# Redesigning an antibody Fv against a DUF1292 domain protein

The target was a DUF1292 domain-containing protein from Brevibacillus; the sequence shown may be one domain of it. Structure-based modelling, not experiment, produced every structure and binding outcome described here.

Target sequence: MKFYELHDPYYALIKAPDKNEAIKVYTEHVADDDGTLHEEIREVDRDYALVSFSKGSTEDNEKVPIKEILDDFTKDGSAVLLISRELL

The site centred on a greasy strand, Ala79 to Ile83, which ran into a loop ending at Leu87 and Leu88. Around it lay helix residues such as His29 and Phe53, and charged ones: Asp32, Asp60, Glu62, Arg85 and Glu86.

The binder was an antibody Fv, numbered sequentially along each chain.

Starting sequences, VH then VL: VH: DVQLQESGPGLVKPSQSLSLTCTVTGYSITSYNYYNWIRQFPGNKLEWMGYIDTYGNIGYNPSLKSRISITRDTSKNQFFLQLNSVTTEDTATYYCAIANPKRKYWGQGTLVTVSA VL: DIVLTQSPTIMSVSPGEKVTLTCSASSSVSTSDMYWYQQKPGSSPKVWIYSTSNLASGVPARFSGSGSGTSYSLTISSMEAEDAASYFCLQTTELPLTFGGGTKLELK

Computed backbone of the complex, before any changes:
Amino acid sequence: MKFYELHDPYYALIKAPDKNEAIKVYTEHVADDDGTLHEEIREVDRDYALVSFSKGSTEDNEKVPIKEILDDFTKDGSAVLLISRELL
Amino acid sequence: DVQLQESGPGLVKPSQSLSLTCTVTGYSITSYNYYNWIRQFPGNKLEWMGYIDTYGNIGYNPSLKSRISITRDTSKNQFFLQLNSVTTEDTATYYCAIANPKRKYWGQGTLVTVSA
Amino acid sequence: DIVLTQSPTIMSVSPGEKVTLTCSASSSVSTSDMYWYQQKPGSSPKVWIYSTSNLASGVPARFSGSGSGTSYSLTISSMEAEDAASYFCLQTTELPLTFGGGTKLELK
Repeated sequence: MKFYELHDPYYALIKAPDKNEAIKVYTEHVADDDGTLHEEIREVDRDYALVSFSKGSTEDNEKVPIKEILDDFTKDGSAVLLISRELL
Repeated sequence: DVQLQESGPGLVKPSQSLSLTCTVTGYSITSYNYYNWIRQFPGNKLEWMGYIDTYGNIGYNPSLKSRISITRDTSKNQFFLQLNSVTTEDTATYYCAIANPKRKYWGQGTLVTVSA
Repeated sequence: DIVLTQSPTIMSVSPGEKVTLTCSASSSVSTSDMYWYQQKPGSSPKVWIYSTSNLASGVPARFSGSGSGTSYSLTISSMEAEDAASYFCLQTTELPLTFGGGTKLELK
């Protein structure tokens, strides 16, 4: 599994086997493709993705156990790991 | 189409716990979302109560922090509110809501009255 | 907490008149994080304007939104009967999420 970031129109960190699948996941769950996603998508290191995932969800002092973070990060299949905070 | 439906007791006695379920149809809660509870008091003031996200991260309104718990069950496509030690000031219409950049959905709301 | 103040609480407007609803924040709100919700009696709130100025799907073009920092507004260029509703601003810049107290817009 590889890890990808997109910033426009909304930020997402995506786990996927390749760029094409990452763009598919982005357009399915985050935002429509305006024709620029292939040029804008960037692969990131696994260590960077894991650290980003562990930080991005913890603003309120309720901390997710490390085991749950690792289980979700390593779970089979493509997934959106982080998304712009469109809370409501 | 996506629907959210709040369910639970409409009447709760003071000092007891209020428990509500949001049942989601037409949309899987395994997609990344923020799952919110919002309430609306008599007089129409809205209060955000808190959220849980797909990965179990939570954020609660500090005004409720000692009394509130938000949880989810992905196998039932449901998420839940528990509010402990209620008083008549907790009488409100309670809404569940789902949000991400692409989608925002609200339930119809359910009135909960706290009365002796 | 960011306090959102909407004034007046009730506004009565004749058909065809311009309407401006205001939302004042106690501290800065990012323009990406300001929302307006419309609510009619018996219904849940519906997102009406997102990220300050973008109309939600199905919202008539007579609506617009603007603002930055601590001052935001929703404008209706020409009041219609169906626009009578309560309007709430919402900020998502910081937790807790906070709504304004709302303005009930009535047809005169």

In the starting model, VH Tyr32 and Tyr55 covered the strand, VH Lys102 paired with Asp32, and VH Lys104 and VL Tyr35 both engaged Glu86.

## 1. VH P101Y and R103Y

The first round combined two VH swaps, P101Y and R103Y. The pair was a far poorer predicted binder than the starting design, which remained the parent. Pro101 had nestled among the target's Tyr10, Val30, Ile83 and Glu86, while Arg103 only grazed Glu28 and His29. Neither new tyrosine could be placed reliably. Two bulky rings may have been too much for this part of the site.

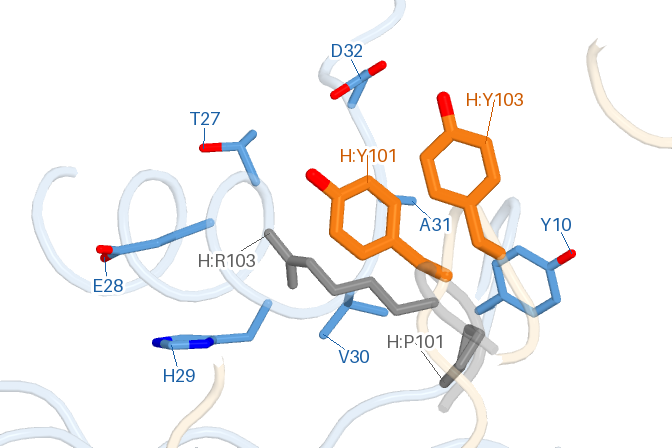
VH P101Y and R103Y laid onto the earlier design's pose, with the old side chains gray, the new ones orange and target residues, including Tyr10, His29 and Asp32, blue. These views use one predicted model apiece and draw its polar contacts as dashes; the description keeps to bonds found in a majority of the models.

## 2. VH N57L, I58K and R103N with VL L95F

Here N57L, I58K and R103N in VH joined L95F in VL. Computed binding went down sharply, and the parent stood. Asn57 had hydrogen-bonded to the target's Ser57; the other three positions made only glancing contact. The model gave no trustworthy placement for any replacement. Leucine cannot replace asparagine's side-chain hydrogen bond, a plausible part of the loss, but the four swaps cannot be separated.

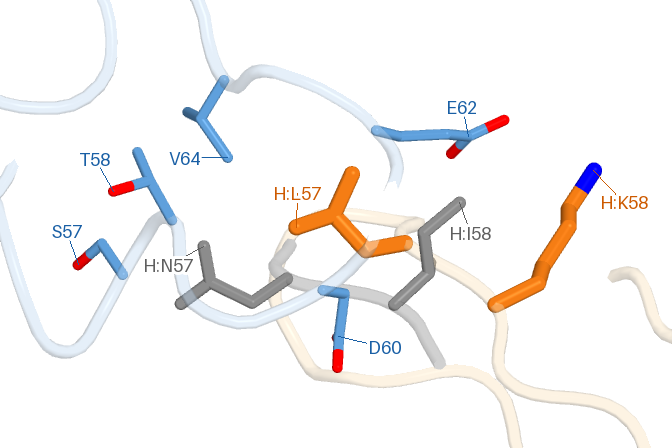
VH N57L and I58K near target residues Ser57, Thr58, Asp60, Glu62 and Val64.

## 3. VH K104R

This round made a single swap, K104R in VH. It was predicted to strengthen binding and became the parent. Arg104 kept everything Lys104 had: the salt bridge with Glu86, the hydrogen bond to the backbone of Leu88 and the packing against Leu88. VH Ser31 also gained a hydrogen bond to His29. Arginine's larger charged group, able to form more hydrogen bonds, may suit this acidic spot better.

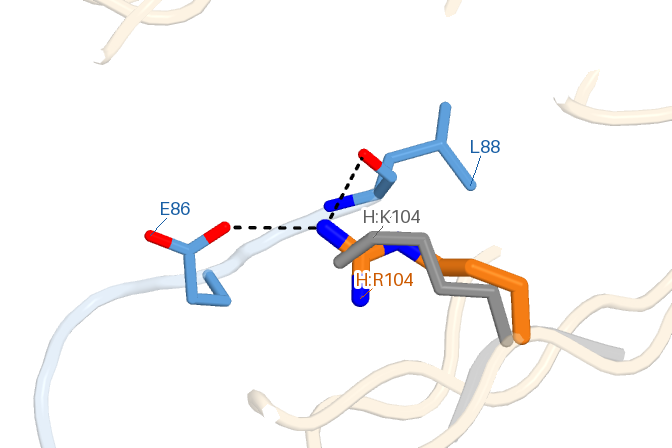
VH K104R beside target residues Glu86 and Leu88.

## 4. VH I29P, N57G and I58K with VL S51R

Three VH swaps, I29P, N57G and I58K, were joined by S51R in VL. The combination was a better predicted binder and was carried forward. Lys58 gave up a backbone hydrogen bond and packing at Asn61 but formed a salt bridge with Glu62. VL Arg51, where serine had touched nothing, packed on Tyr10 and paired with Glu86. Gly57 kept only a light touch on the target, and position 29 made no contact before or after. The new positive charges near acidic residues probably helped, though no single swap was isolated.

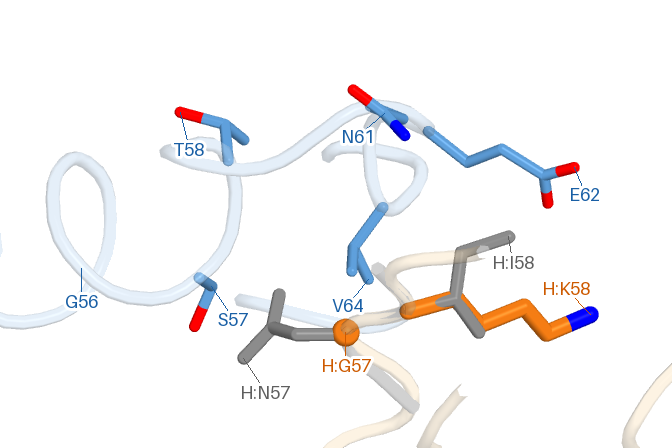
VH N57G and I58K with target residues including Ser57, Asn61 and Glu62.

## 5. VH N36R

N36R in VH was tested alone. It was computed to be strongly unfavorable, so the parent was unchanged. Asn36 had hydrogen-bonded to the backbone of Leu87 and packed on Leu88; Arg36 could not be positioned with any confidence. A long, charged side chain was probably a poor substitute for a compact polar one beside these leucines.

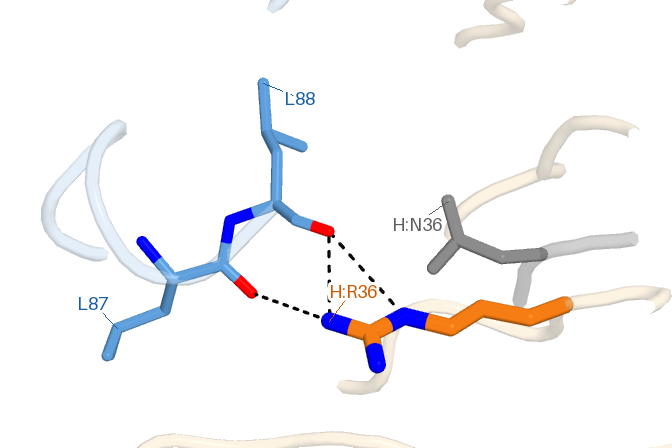
VH N36R beside target residues Leu87 and Leu88.

## 6. VH N33Y and Y60V

Two VH swaps, N33Y and Y60V, were made together. Computed binding went up, and the design became the new parent. Yet neither new residue touched the target; Tyr60 had only brushed Asn61. The changes lay elsewhere: VH Thr30 gained a backbone-to-backbone hydrogen bond with Val80, and VH Asn100 gained packing on Ile83 and a hydrogen bond to the backbone of His29, while Ser31 lost its bond to His29. The contacts do not show how the swaps caused this.

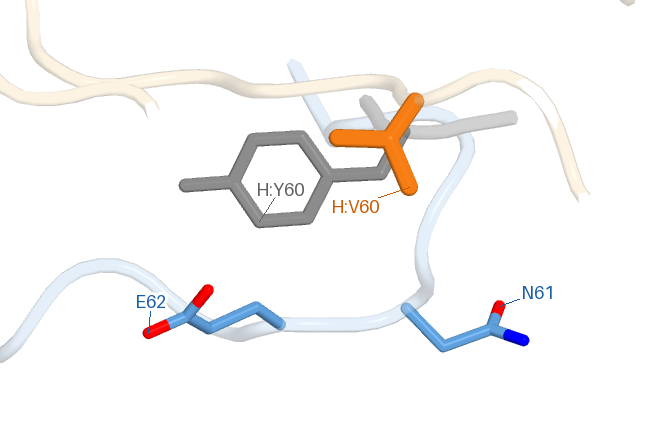
VH Y60V near target residues Asn61 and Glu62.

## 7. VH Y34R with VL Y50N

Y34R in VH was paired with Y50N in VL. Predicted binding was essentially level, and the parent was retained. Tyr34 had packed on Ile83, Arg85, Glu86 and Leu87; Arg34 sat near the like-charged Arg85 and packed on Leu88. VL Asn50 lost a faint contact with Tyr10. The whole pose shifted: VH Arg72 gained a salt bridge with Glu68, but VH Asn36 lost its hydrogen bond to Leu87. Such gains and losses may have roughly cancelled.

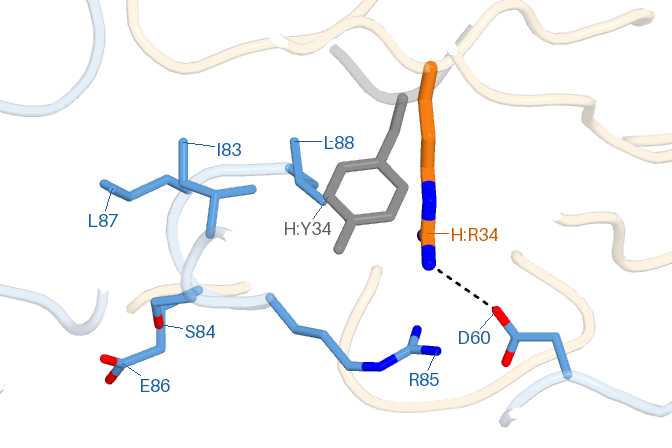
VH Y34R among target residues including Ile83, Arg85, Glu86 and Leu88.

## 8. VH S31A and Y34F

This round joined S31A and Y34F, both in VH. The double swap was predicted to bind better and replaced the parent. Ala31 still packed on His29, and Phe34 held the same neighbors as Tyr34: Ile83, Arg85, Glu86 and Leu87. Each swap removed a hydroxyl that had no hydrogen bond to the target in the parent. Sparing the cost of burying those groups may explain the gain, but the pair was not split.

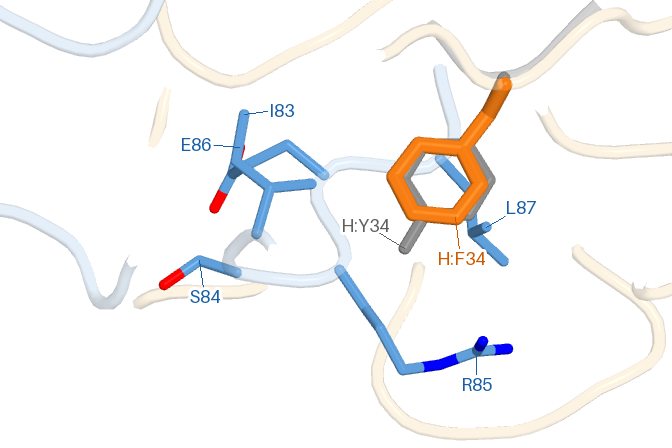
VH Y34F with target residues Ile83, Ser84, Arg85, Glu86 and Leu87.

## 9. VH T30Y with VL S32R

T30Y in VH came with S32R in VL. Together they were predicted to weaken binding, leaving the parent in place. Thr30 had packed on Val25, His29 and Ser78. Tyr30 kept the Ser78 contact and the backbone hydrogen bond with Val80, but lost Val25 and His29. VL position 32 merely skimmed Glu86 in both designs. Tyrosine was perhaps too large to settle where threonine had fitted.

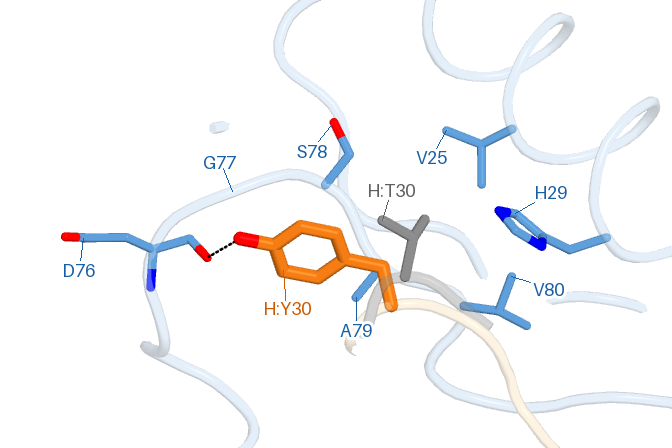
VH T30Y near target residues including Val25, His29, Ser78 and Val80.

## 10. VH A31E and R104K with VL R51S and L95F

Four swaps came together: A31E and R104K in VH, R51S and L95F in VL. The set was a poorer predicted binder, and the parent held. Glu31 still packed on His29, and Lys104 kept its listed contacts with Glu86 and Leu88. VL Ser51, however, lost Arg51's packing and hydrogen bond to Tyr10, and VH Thr30 lost its contacts with Val25, His29 and Val80. Serine's shorter reach likely contributed, but the blame cannot be divided.

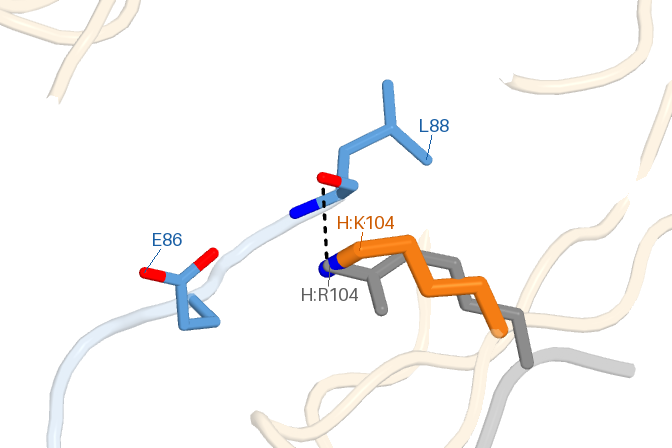
VH R104K beside target residues Glu86 and Leu88.

## 11. VH Y32F and P101I

Y32F and P101I were made together in VH. The pair was computed to be unfavorable, and the parent stayed. Phe32 packed on the same strand residues as Tyr32, Val80 to Ile83, and Ile101 even added Ser84. But neighboring Asn100 lost its hydrogen bond to His29's backbone and its packing on Ile83. Isoleucine's different shape may have disturbed that neighbor, though Y32F could also have played a part.

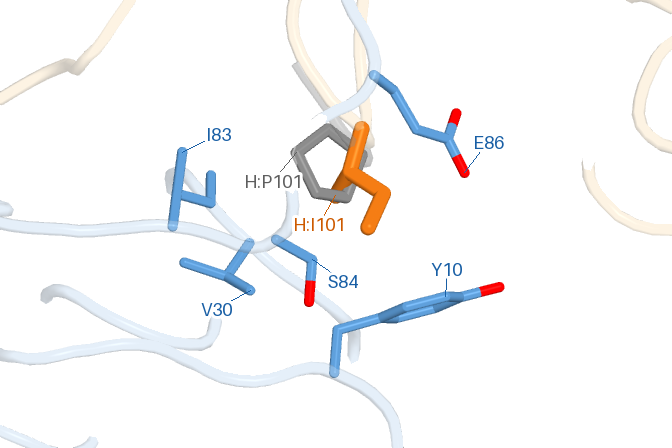
VH P101I with target residues Tyr10, Val30, Ile83, Ser84 and Glu86.

## 12. VH Y55V

Y55V in VH was a lone swap. It was a poorer predicted binder, so the parent carried on. Tyr55 had packed on Phe53, Asp72, Val80 and Leu81 and hydrogen-bonded to the backbone of Val80. Val55 reached only Phe53 and Ser57. Valine is smaller and has no hydroxyl, which probably accounts for the loss.

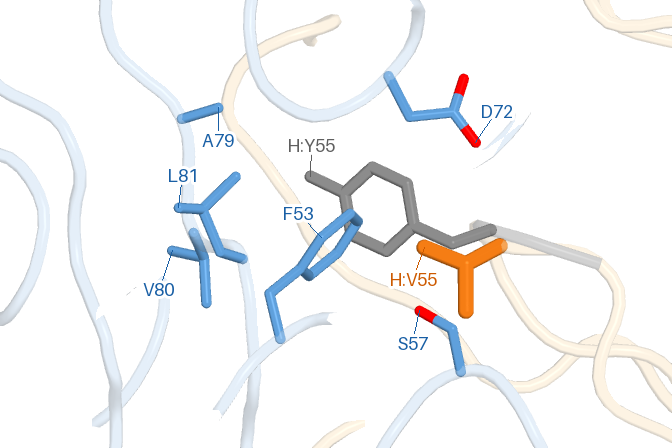
VH Y55V with target residues including Phe53, Asp72, Val80 and Leu81.

## 13. VH T30D and Y51E

T30D and Y51E, both in VH, formed this round. Computed binding went down by a large margin, and the parent was kept. Asp30 lost all of Thr30's contacts. Tyr51 had hydrogen-bonded to Asp60 and Arg85 and packed on Leu87; Glu51 instead lay close to the like-charged Glu86. Repulsion there probably hurt, but the share owed to each swap is unknown.

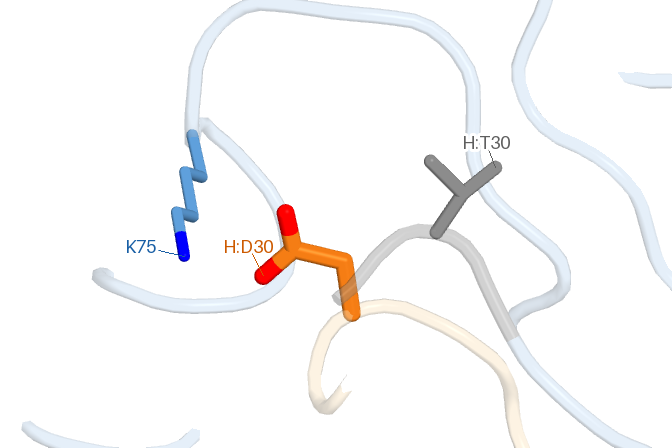
VH T30D, with the old binder laid onto the new pose and target residue Lys75 drawn.

## 14. VH Y32W

Y32W in VH was tried alone. It was predicted to bind far worse, and the parent remained. Trp32 gained a hydrogen bond to the backbone of Val80 but no longer packed on Leu81 or Leu82. VH Thr30 also lost its packing on Val25 and His29 and its backbone bond to Val80. The larger ring system was probably a poor fit against the strand.

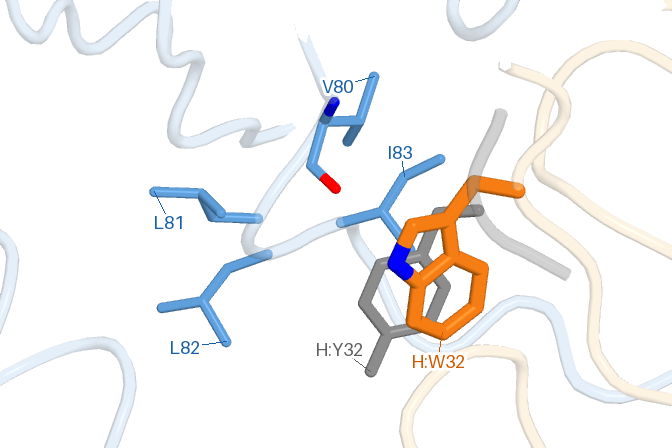
VH Y32W against target residues Val80, Leu81, Leu82 and Ile83.

## 15. VH Y32H

The last round put histidine at the same place, Y32H in VH. Predicted binding was about the same, so the parent was not replaced. His32 still packed on Val80, Leu82 and Ile83, and exchanged packing on Leu81 for a hydrogen bond to its backbone. That trade may explain the near tie.

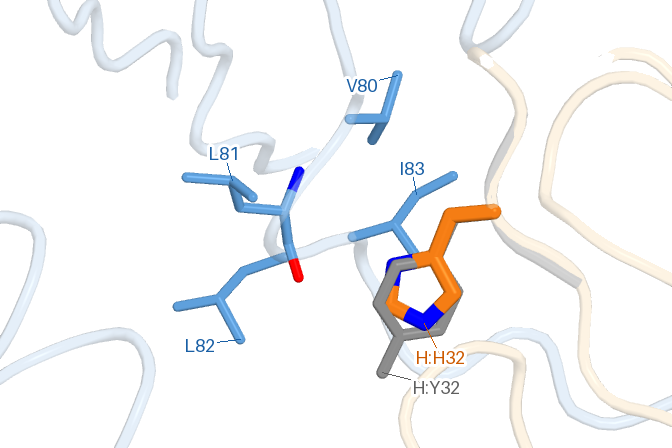
VH Y32H against target residues Val80, Leu81, Leu82 and Ile83.

## The final design

The overall best was the design from round 8, a far better predicted binder than the start. It carried I29P, S31A, N33Y, Y34F, N57G, I58K, Y60V and K104R in VH, and S51R in VL.

Final sequences, VH then VL: VH: DVQLQESGPGLVKPSQSLSLTCTVTGYSPTAYYFYNWIRQFPGNKLEWMGYIDTYGGKGVNPSLKSRISITRDTSKNQFFLQLNSVTTEDTATYYCAIANPKRRYWGQGTLVTVSA VL: DIVLTQSPTIMSVSPGEKVTLTCSASSSVSTSDMYWYQQKPGSSPKVWIYRTSNLASGVPARFSGSGSGTSYSLTISSMEAEDAASYFCLQTTELPLTFGGGTKLELK

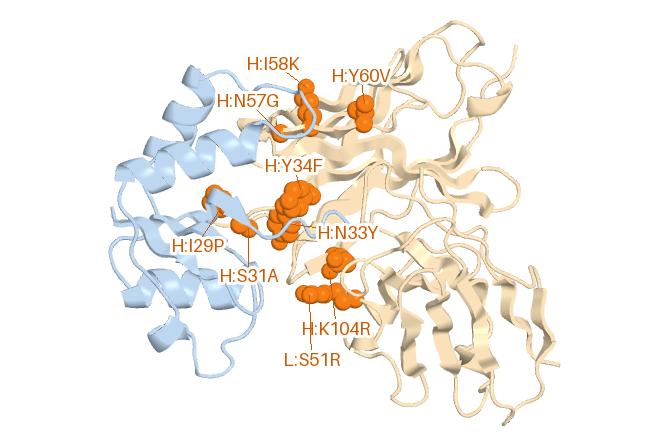
The whole final complex, with the target pale blue, the binder pale orange and side chains that differ from the start as orange spheres.

## What this target wants from a binder

The predictions favor a medium-sized aromatic on the greasy strand at VH 32: tyrosine and histidine came out level, while tryptophan was much poorer. Tyrosine suited VH 55, where it combined packing with a hydrogen bond. Compact, polar asparagine was favored over arginine at VH 36.

Near Glu86, positive charge suited VH 104, with arginine predicted to beat lysine. Lysine at VH 58 and arginine at VL 51 arrived in a favorable set, but their separate worth is unproven. So is that of phenylalanine at VH 34, where even arginine, paired with another swap, came out level.

The predictions also favor keeping threonine at VH 30, proline at VH 101 and tyrosine at VH 51. Every alternative tried there did worse, though always alongside other swaps. The clearest things to avoid are oversized side chains against the strand and, more tentatively, negative charge facing Glu86.